# A Minibinder for an MBL-Fold Metallo-Hydrolase, Mutation by Mutation

Target, an MBL-fold metallo-hydrolase from Ktedonobacter sp. SOSP1-52 (possibly one domain of the full protein): MPVSSSPNLERAGLDPANIDIVFFTHMHSDHVNGAVREVNGELVLTFPNARYLVRSAEWHRFDNQPESRASVADALNLLEHRIEFAEEGEYIVPGVRVLATPGHTAGHASLLVTAGEERVIILGDIFHSAVQIEHPEWTNSLDSGDPEQAKVTRRQMLQELARPSTTGVATHVANSVFMKVEAAHSGFRLLER

Starting binder, a 63-residue minibinder: MTADEAFERLKRLASEAYDVPVLPPDEEVEGEPRAIIVPEPDGVMIFLLPDGRILIAERRPPR

Predicted complex (target, then binder):
Amino acid sequence: MPVSSSPNLERAGLDPANIDIVFFTHMHSDHVNGAVREVNGELVLTFPNARYLVRSAEWHRFDNQPESRASVADALNLLEHRIEFAEEGEYIVPGVRVLATPGHTAGHASLLVTAGEERVIILGDIFHSAVQIEHPEWTNSLDSGDPEQAKVTRRQMLQELARPSTTGVATHVANSVFMKVEAAHSGFRLLER
Amino acid sequence: MTADEAFERLKRLASEAYDVPVLPPDEEVEGEPRAIIVPEPDGVMIFLLPDGRILIAERRPPR
């Protein structure tokens, strides 16, 4: 048995052709790589029948960033006639709304998922480590777009995460991918599960 | 494989991977599945299912 394996679609027998939507929070190569794969030396879209959604500002930032464009050029070429734009406040399906969360990249977006009273926010790369919950002003080179905007976005999103019945989802922040944030006297803190 | 079978396999995949919050559906979704994938680094994918559940699954890279 694999020591640290996690399930994947192919091991479960799931068909990528049945995926309806791929949403990009932003288009750095480490996120885009989840939507492409190599078959017989050719790069193809992993989900052949899906709609591919991103904020227009994210797609178009490559117009002025030739080195960034080069880093994902093959994927952009595959997506050129497939990409659709989803903007702040838009519902991509009922209950799933786009939030503009710029900073990490100019076109970065998150998703707000609501069901009944529950709220879940798919954050993307707003936070890079758990310490940024208490210190949203701390930045590093990973905020390659606009570090000052990224700080503003972190502060705004902490207010949203601290609202009742709200859970954040981020895969690079803490040991748990699901996080709860509460307001404190002069800031915010991560609640341990 | 039918759409229902694909969703049941996806549910089992998520139950094996992470402690996923389950959001009760407002209404049962009929017809075609509405799975949304949000790609993440290291082969991680977030699935948003039409019944309101959110599943976290990893794509294991080749060795």

## The site

The binder sat against a mostly nonpolar surface of the target. One part was built from strand residues such as Ile21, Val22, Phe23 and Phe24. Another included Val113, Ala115, Val120 and Ile122, and a third included Val169, Val177 and Phe178. Around them lay the helix residues Asn8, Leu9 and Ala12, and a more polar edge with Asp30, His31 and Thr171. His31 belongs to the HxHxDH motif with which this fold typically binds metal.

In the starting design, the binder's second strand (Ala35 to Val38) ran along the target's Ile19 to Phe23 and shared backbone hydrogen bonds with it. The binder's first helix lay near Asn8, Ala12 and Leu14, and its first strand reached Phe178 and Val120.

Structures and outcomes alike were computed, and no experiment has yet checked them. Each variant was built on the current lead, and its mutations were kept only if binding was predicted to improve.

## Pro21Ile

Pro21, on the binder's first strand, rested against the target's Phe178. The mutation replaced its compact ring with a branched aliphatic chain.

The variant was predicted to bind better than the starting design and became the current lead. Ile21 touched Thr167 as well as Phe178. The pose also shifted: Glu40 lost its hydrogen bond to Thr171 and moved away from Asp125, while Leu48 let go of Val96. Isoleucine probably helped by offering more nonpolar surface to this patch.

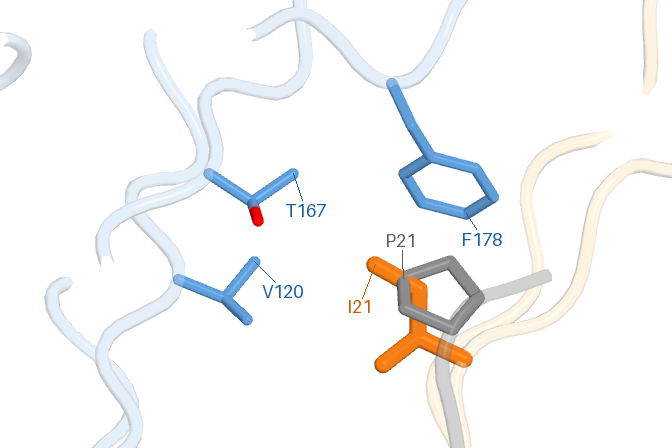
Close-up of Pro21Ile, with the old side chain in gray, the new one in orange and the target's Val120, Thr167 and Phe178 in blue. Only one of the repeated predictions is pictured each time, with dashes for its possible hydrogen bonds; the text goes by what most predictions agree on, which may be fewer bonds.

## Ile36Phe

Ile36, on the binder's second strand, was in contact with the target's Ile21, Ile92 and Val93. Phenylalanine kept the position nonpolar but made it larger and aromatic.

Predicted binding was weaker, so Ile36 stayed. Phe36 touched the same three residues. Elsewhere Glu40 gained His31, while Pro41 lost Asp30 and His31. The contacts at position 36 do not explain the drop; the bulkier ring may simply have fitted less well.

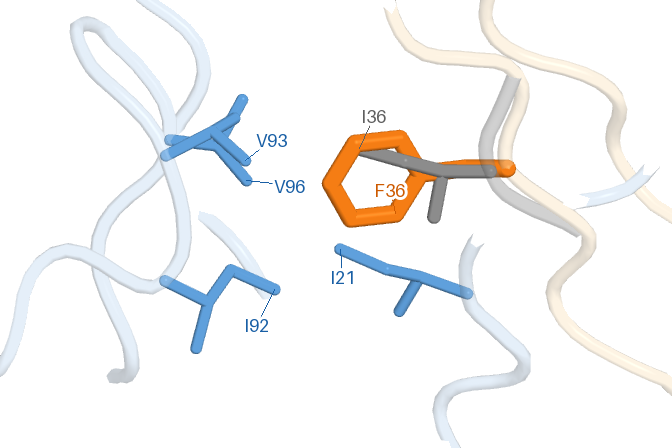
Close-up of Ile36Phe, showing the target's Ile21, Ile92, Val93 and Val96.

## Leu10Ala + Leu23His

Leu10, on the binder's helix, had no steady target contact in the current lead. Leu23, on the first strand, lay against the target's Ala115, Glu118 and Val120. The variant shortened the first and made the second polar.

It underperformed the lead in silico by a wide margin, and neither mutation was kept. The model gave no trustworthy placement, so new contacts cannot be described. Histidine's polarity may have suited the nonpolar part of this patch poorly, but the two changes were not separated.

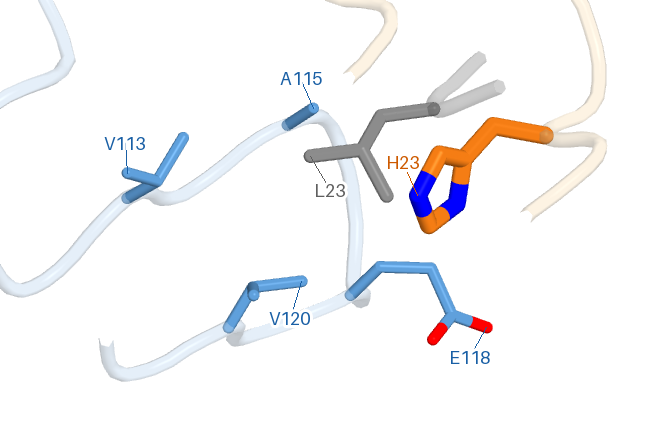
Close-up of Leu23His, showing the target's Val113, Ala115, Glu118 and Val120.

## Pro39Glu + Ile46Leu

Pro39, in the loop after the second strand, covered the target's Val22, Phe24 and Gly34. Ile46, on the third strand, touched Ile122. One mutation introduced a negative charge; the other exchanged similar aliphatic chains.

The pair was computed to be unfavorable, and the lead stood. Glu39 hydrogen-bonded to Thr25 and His31 and paired through its backbone with Phe23, but it also came close to the like-charged Asp125. Leu46 kept Ile122. Tyr18 gained Asn8, and Glu40 gained Gly34 and the target's Phe47, while Ile36 lost Ile92 and Pro41 lost Asp30 and His31. Repulsion from Asp125 may have offset the new hydrogen bonds, though the mutations were tested only together.

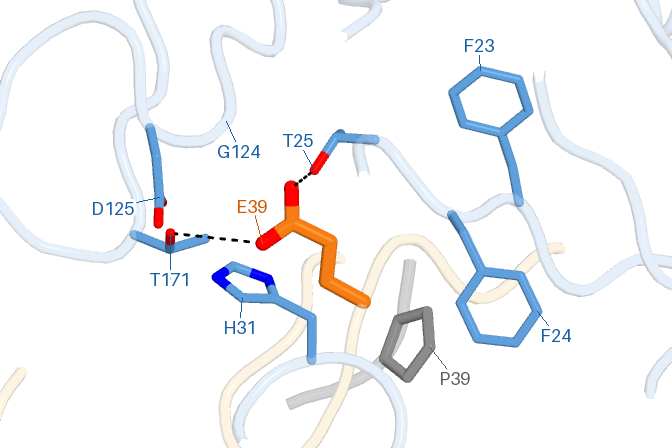
Close-up of Pro39Glu, showing the target's Phe23, Phe24, Thr25, His31, Gly124, Asp125 and Thr171.

## Asp26Ser + Ile37Leu + Glu40Arg

The side chain of Asp26, a loop residue, hydrogen-bonded to the backbone of the target's Gly116. Ile37, on the second strand, filled a space by Ile19 and the target's Phe47 and shared backbone hydrogen bonds with Ile21 and Phe23. Glu40, in the next loop, lightly brushed Ser4, Asp30, His31 and Gly34.

Together the changes made predicted binding much weaker, and all three were dropped. No reliable pose emerged to show what replaced the old contacts. Serine's shorter, uncharged side chain may have been a poorer partner for Gly116, but any of the three could be responsible.

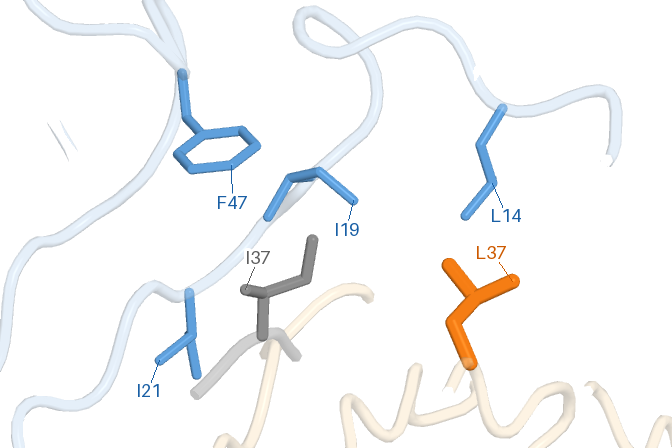
Close-up of Ile37Leu, the variant laid onto the earlier design's pose, showing the target's Leu14, Ile19, Ile21 and Phe47.

## Leu13Tyr + Glu40Ile

Leu13, on the binder's helix, nestled against the target's Ala12. Glu40 still made only light contact with Ser4, Asp30, His31 and Gly34. Here the helix position became aromatic and the loop position lost its charge.

The modelled interaction got far weaker, and the lead did not change. Again the binder could not be placed with confidence. Tyrosine may have been too bulky beside Ala12, but the loss of charge at position 40 is an equally open explanation.

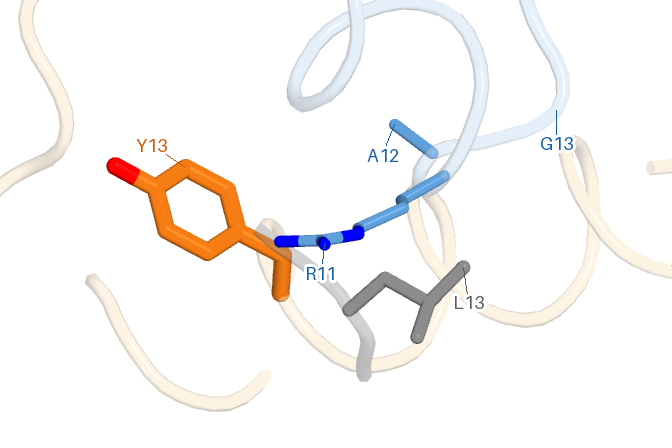
Close-up of Leu13Tyr, the variant laid onto the earlier design's pose, showing the target's Arg11, Ala12 and Gly13.

## Ala35Asn

Ala35, on the second strand, contacted the target's Ile19 and shared backbone hydrogen bonds with Asp20 and Ile21. Asparagine added a larger, polar side chain.

This variant was predicted to bind worse than the lead, and Ala35 was retained. The old contacts all survived, and the new side chain even hydrogen-bonded to the backbone of Asn18. The contacts therefore do not account for the loss; one possibility is the cost of taking a polar group out of water.

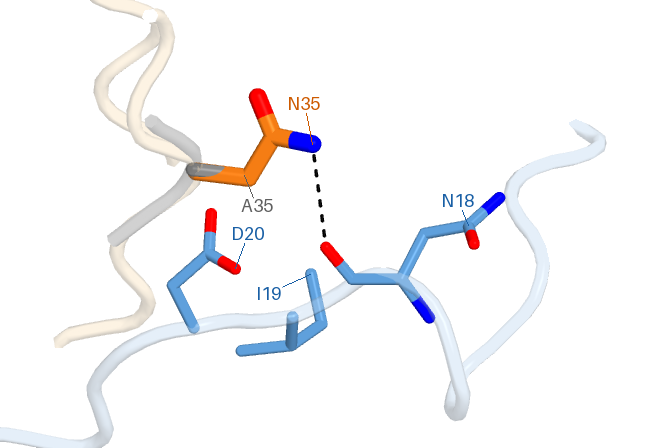
Close-up of Ala35Asn, showing the target's Asn18, Ile19 and Asp20.

## Leu13Val + Glu40Asp + Phe47Trp

Leu13 was still against the target's Ala12, and Glu40 still touched its surroundings lightly. The binder's own Phe47, on its third strand, met the target's Leu14. The variant trimmed the first two side chains and enlarged the third.

In silico it fell far short of the lead, which was kept. The model did not settle on a dependable pose. Changes in side-chain size may have disturbed the fit, but the result cannot be assigned to one position.

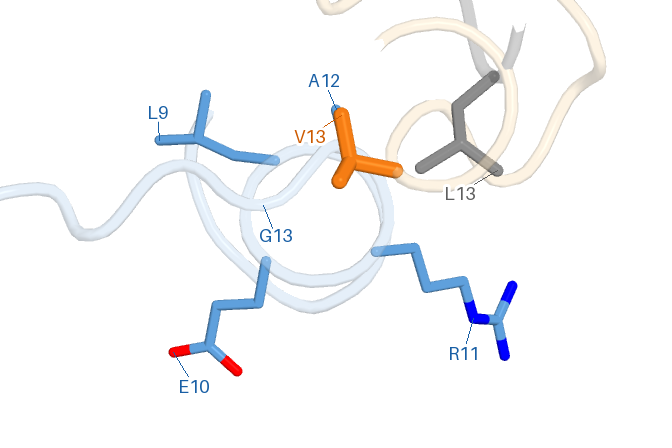
Close-up of Leu13Val, the variant laid onto the earlier design's pose, showing the target's Leu9, Glu10, Arg11, Ala12 and Gly13.

## Gly43Glu + Met45Leu

Gly43, in the loop before the third strand, had no steady target contact. Met45, on that strand, lay against the target's Leu9. The variant added a charged side chain at one position and swapped nonpolar ones at the other.

It outperformed the lead in silico, and both mutations were carried forward. Glu43 made slight contact with Asn8 and Leu9, Leu45 held on to Leu9, and Ile37 gained Val22. Leucine plausibly suits its nonpolar neighbor, but the pair does not show how much either mutation contributed.

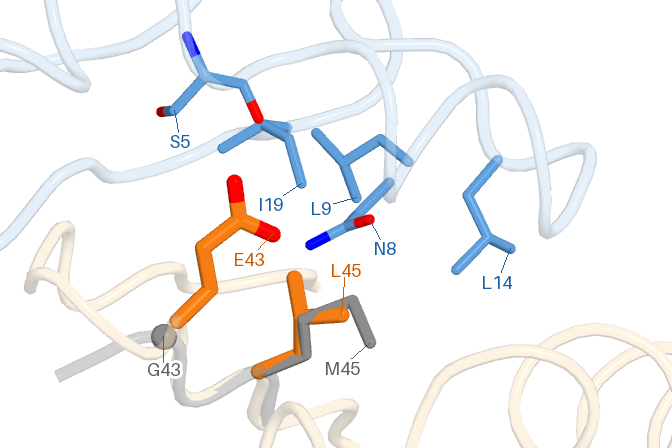
Close-up of Met45Leu and Gly43Glu, showing the target's Ser5, Asn8, Leu9, Leu14 and Ile19.

## Ala17Glu + Asp42Gly + Glu58Lys

Ala17, late in the helix, skimmed the target's Asn8 and Ala12. Asp42, in a loop, lightly touched Thr171. Glu58, on the fourth strand, lay along Val169, Thr171 and Val177. Two of these mutations changed charge at the interface, and the third removed a side chain.

Computed to be favorable, the trio entered the current lead. Lys58 reached Val169, Val177 and Phe178 and hydrogen-bonded to Thr171. Glu17 lightly touched Arg11, while Gly42 made no steady contact. The backbones of Pro39 and Pro41 gained hydrogen bonds to His31 and Thr171, and Pro61 lost Asn175. Opposite charges at Glu17 and Arg11 may have helped, but no single mutation can claim the gain.

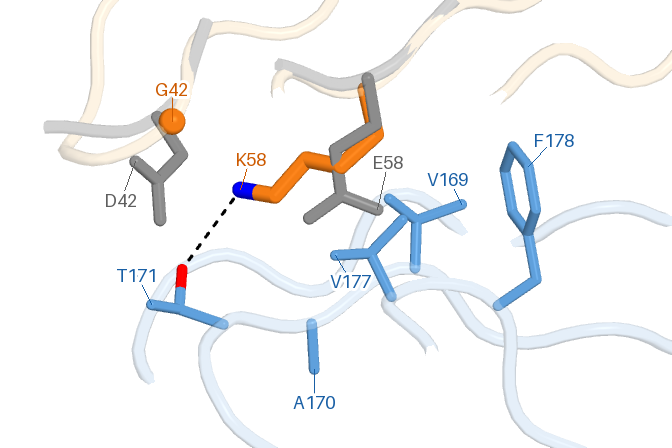
Close-up of Glu58Lys and Asp42Gly, showing the target's Val169, Ala170, Thr171, Val177 and Phe178.

## Tyr18Lys

Tyr18, at the start of the first strand, made light contact with the target's Asn8, Leu9 and Ala12. Lysine exchanged its aromatic ring for a flexible, positively charged chain.

The variant was predicted to bind far worse, so Tyr18 remained. Lys18 found no steady target contact, and the binder adopted a different pose. As the only mutation, it bears the result: lysine probably could not replace the aromatic surface that tyrosine offered here.

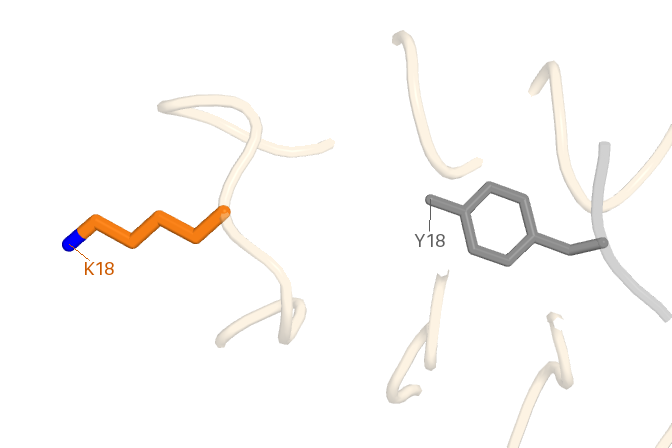
Close-up of Tyr18Lys, the old binder laid onto the new pose, with no target residue close enough to be drawn.

## Ile37Lys + Arg59Pro

In the current lead, Ile37 contacted the target's Ile19, Val22 and Phe47, in addition to its backbone hydrogen bonds with Ile21 and Phe23. Arg59, on the fourth strand, lay beside Asn8. The variant put a charge at the first position and removed one from the second.

Predicted binding weakened, and the lead was unchanged. Lys37 kept the backbone hydrogen bonds and Phe47 but lost Ile19 and Val22. Pro59 only grazed Val177. The binder's Ile21 gained Val120 and Thr167, whereas Pro41 lost its hydrogen bond to Thr171 and Lys58 lost Phe178. A charged chain is a likely mismatch for the nonpolar surroundings of position 37, though Arg59Pro may have contributed.

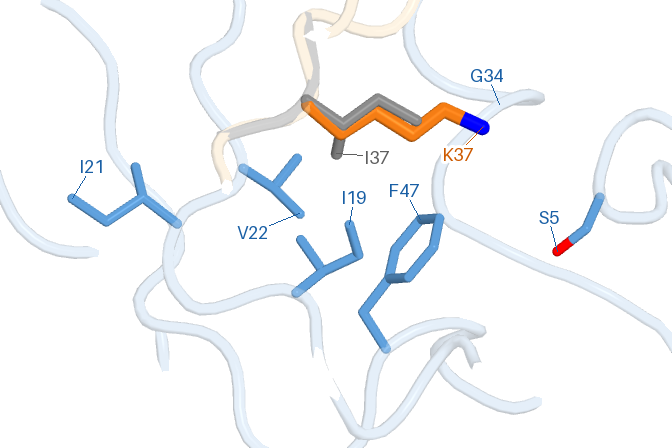
Close-up of Ile37Lys, showing the target's Ser5, Ile19, Ile21, Val22, Gly34 and Phe47.

## Val20Leu + Val29Asn

Val20, on the first strand, lightly touched the target's Phe178. Val29, in the following loop, was only loosely in contact with Pro94, Gly95 and Thr114. One mutation lengthened an aliphatic chain; the other introduced a polar amide.

The modelled interaction got stronger, and this variant became the current lead. Asn29 settled against Pro94, and its side chain hydrogen-bonded to the backbone of Gly95 and Thr114. Leu20 touched Phe178 as lightly as before. Ile21 gained Val120 and Thr167, and Pro24 gained Ala115. The new hydrogen bonds are a plausible source of the gain, although Val20Leu was not tested separately.

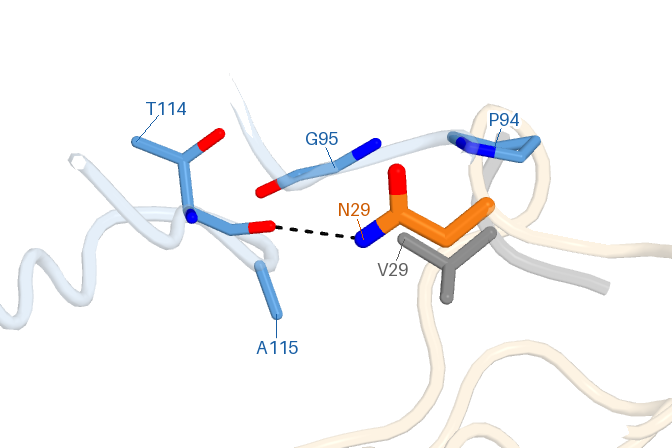
Close-up of Val29Asn, showing the target's Pro94, Gly95, Thr114 and Ala115.

## Ile21Arg + Arg34Glu

Ile21 was now in contact with the target's Val120, Thr167 and Phe178. Arg34, on the second strand, lay against Asp20 and Val93. The variant placed a positive charge at the first position and reversed the charge at the second.

Predicted binding was much weaker, and neither mutation was adopted. Both new side chains lacked steady target contacts, and the pose shifted. Asp19 lost Phe178, Leu23 lost Glu118, and Asn29 lost Pro94. Placing glutamate where arginine had faced Asp20 was probably unhelpful, but the effects of the two mutations remain mixed.

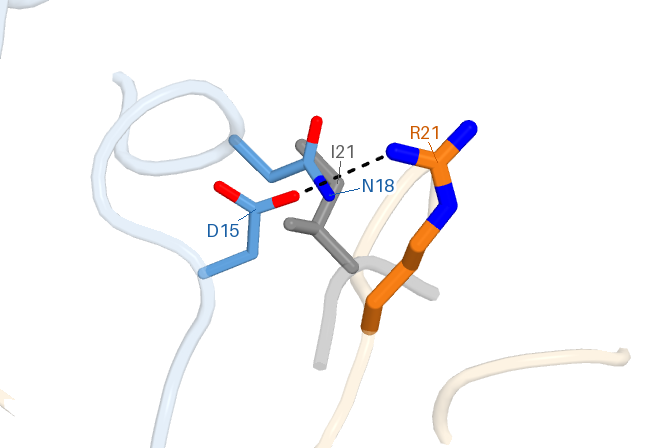
Close-up of Ile21Arg, the old binder laid onto the new pose, showing the target's Asp15 and Asn18.

## Asp19Arg + Ile36Tyr

Asp19, on the first strand, contacted the target's Val177 and Phe178. Ile36 still met Ile21, Ile92 and Val93. The variant reversed a charge and replaced an aliphatic chain with a larger aromatic one bearing a hydroxyl group.

It was computed to be strongly unfavorable, and the lead held. No reliable pose was available to reveal the new contacts. Tyrosine's bulk may have been a problem, as phenylalanine alone also weakened predicted binding at position 36, but the part played by Asp19Arg is unknown.

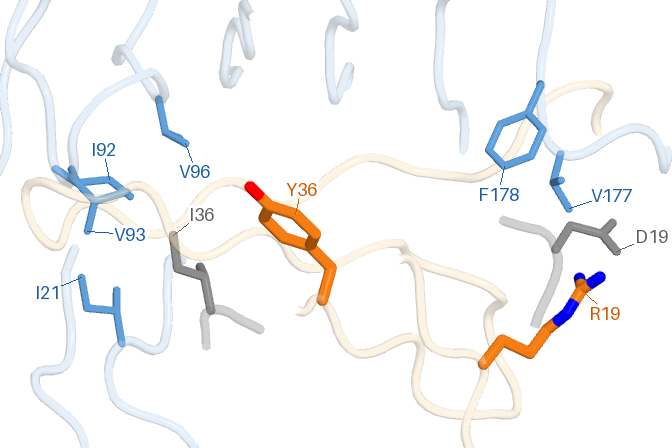
Close-up of Ile36Tyr and Asp19Arg, the variant laid onto the earlier design's pose, showing the target's Ile21, Ile92, Val93, Val96, Val177 and Phe178.

## The final design

The best design overall was the Val20Leu + Val29Asn variant. It carried eight mutations relative to the start: Ala17Glu, Val20Leu, Pro21Ile, Val29Asn, Asp42Gly, Gly43Glu, Met45Leu and Glu58Lys. It was predicted to bind much better than the starting design, with a confidently modelled interface.

Final binder: MTADEAFERLKRLASEEYDLIVLPPDEENEGEPRAIIVPEPGEVLIFLLPDGRILIAKRRPPR

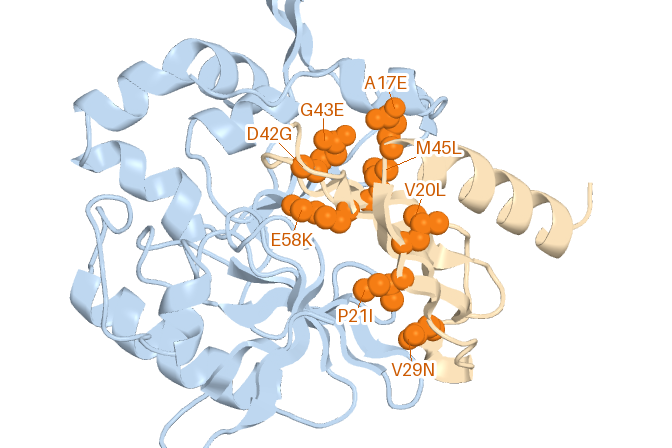
The whole final complex, with the target in pale blue, the binder in pale orange and the side chains that differ from the start as orange spheres.

## What this target wants from a binder

The predictions favor a nonpolar core with selective polar contacts around it. On the second strand, Ile36 and Ile37 should stay aliphatic. Phenylalanine alone weakened predicted binding at position 36, and lysine was unfavorable at position 37 in a paired variant. Ala35 is best left small, since asparagine lost ground despite an added hydrogen bond.

On the first strand, isoleucine is favored at position 21 and tyrosine at position 18, both supported by single mutations. Leu23 fits its largely nonpolar patch, though the evidence against histidine comes from a double mutant. Leu45 is a reasonable partner for the target's Leu9.

Polar groups look most useful where they have a partner. Asn29 can hydrogen-bond to the backbone of Gly95 and Thr114, Asp26 to that of Gly116, and Lys58 to Thr171 in the variant that introduced it. Arg34 sits sensibly beside Asp20. Each of these readings is provisional, because the mutations were tested in combination.

The predictions advise against putting charge into the nonpolar core, adding acid near Asp125, or enlarging Ile36. Leu13 and Glu40 also call for caution: every variant that changed them fared far worse, but always alongside other mutations, so their own roles remain unresolved.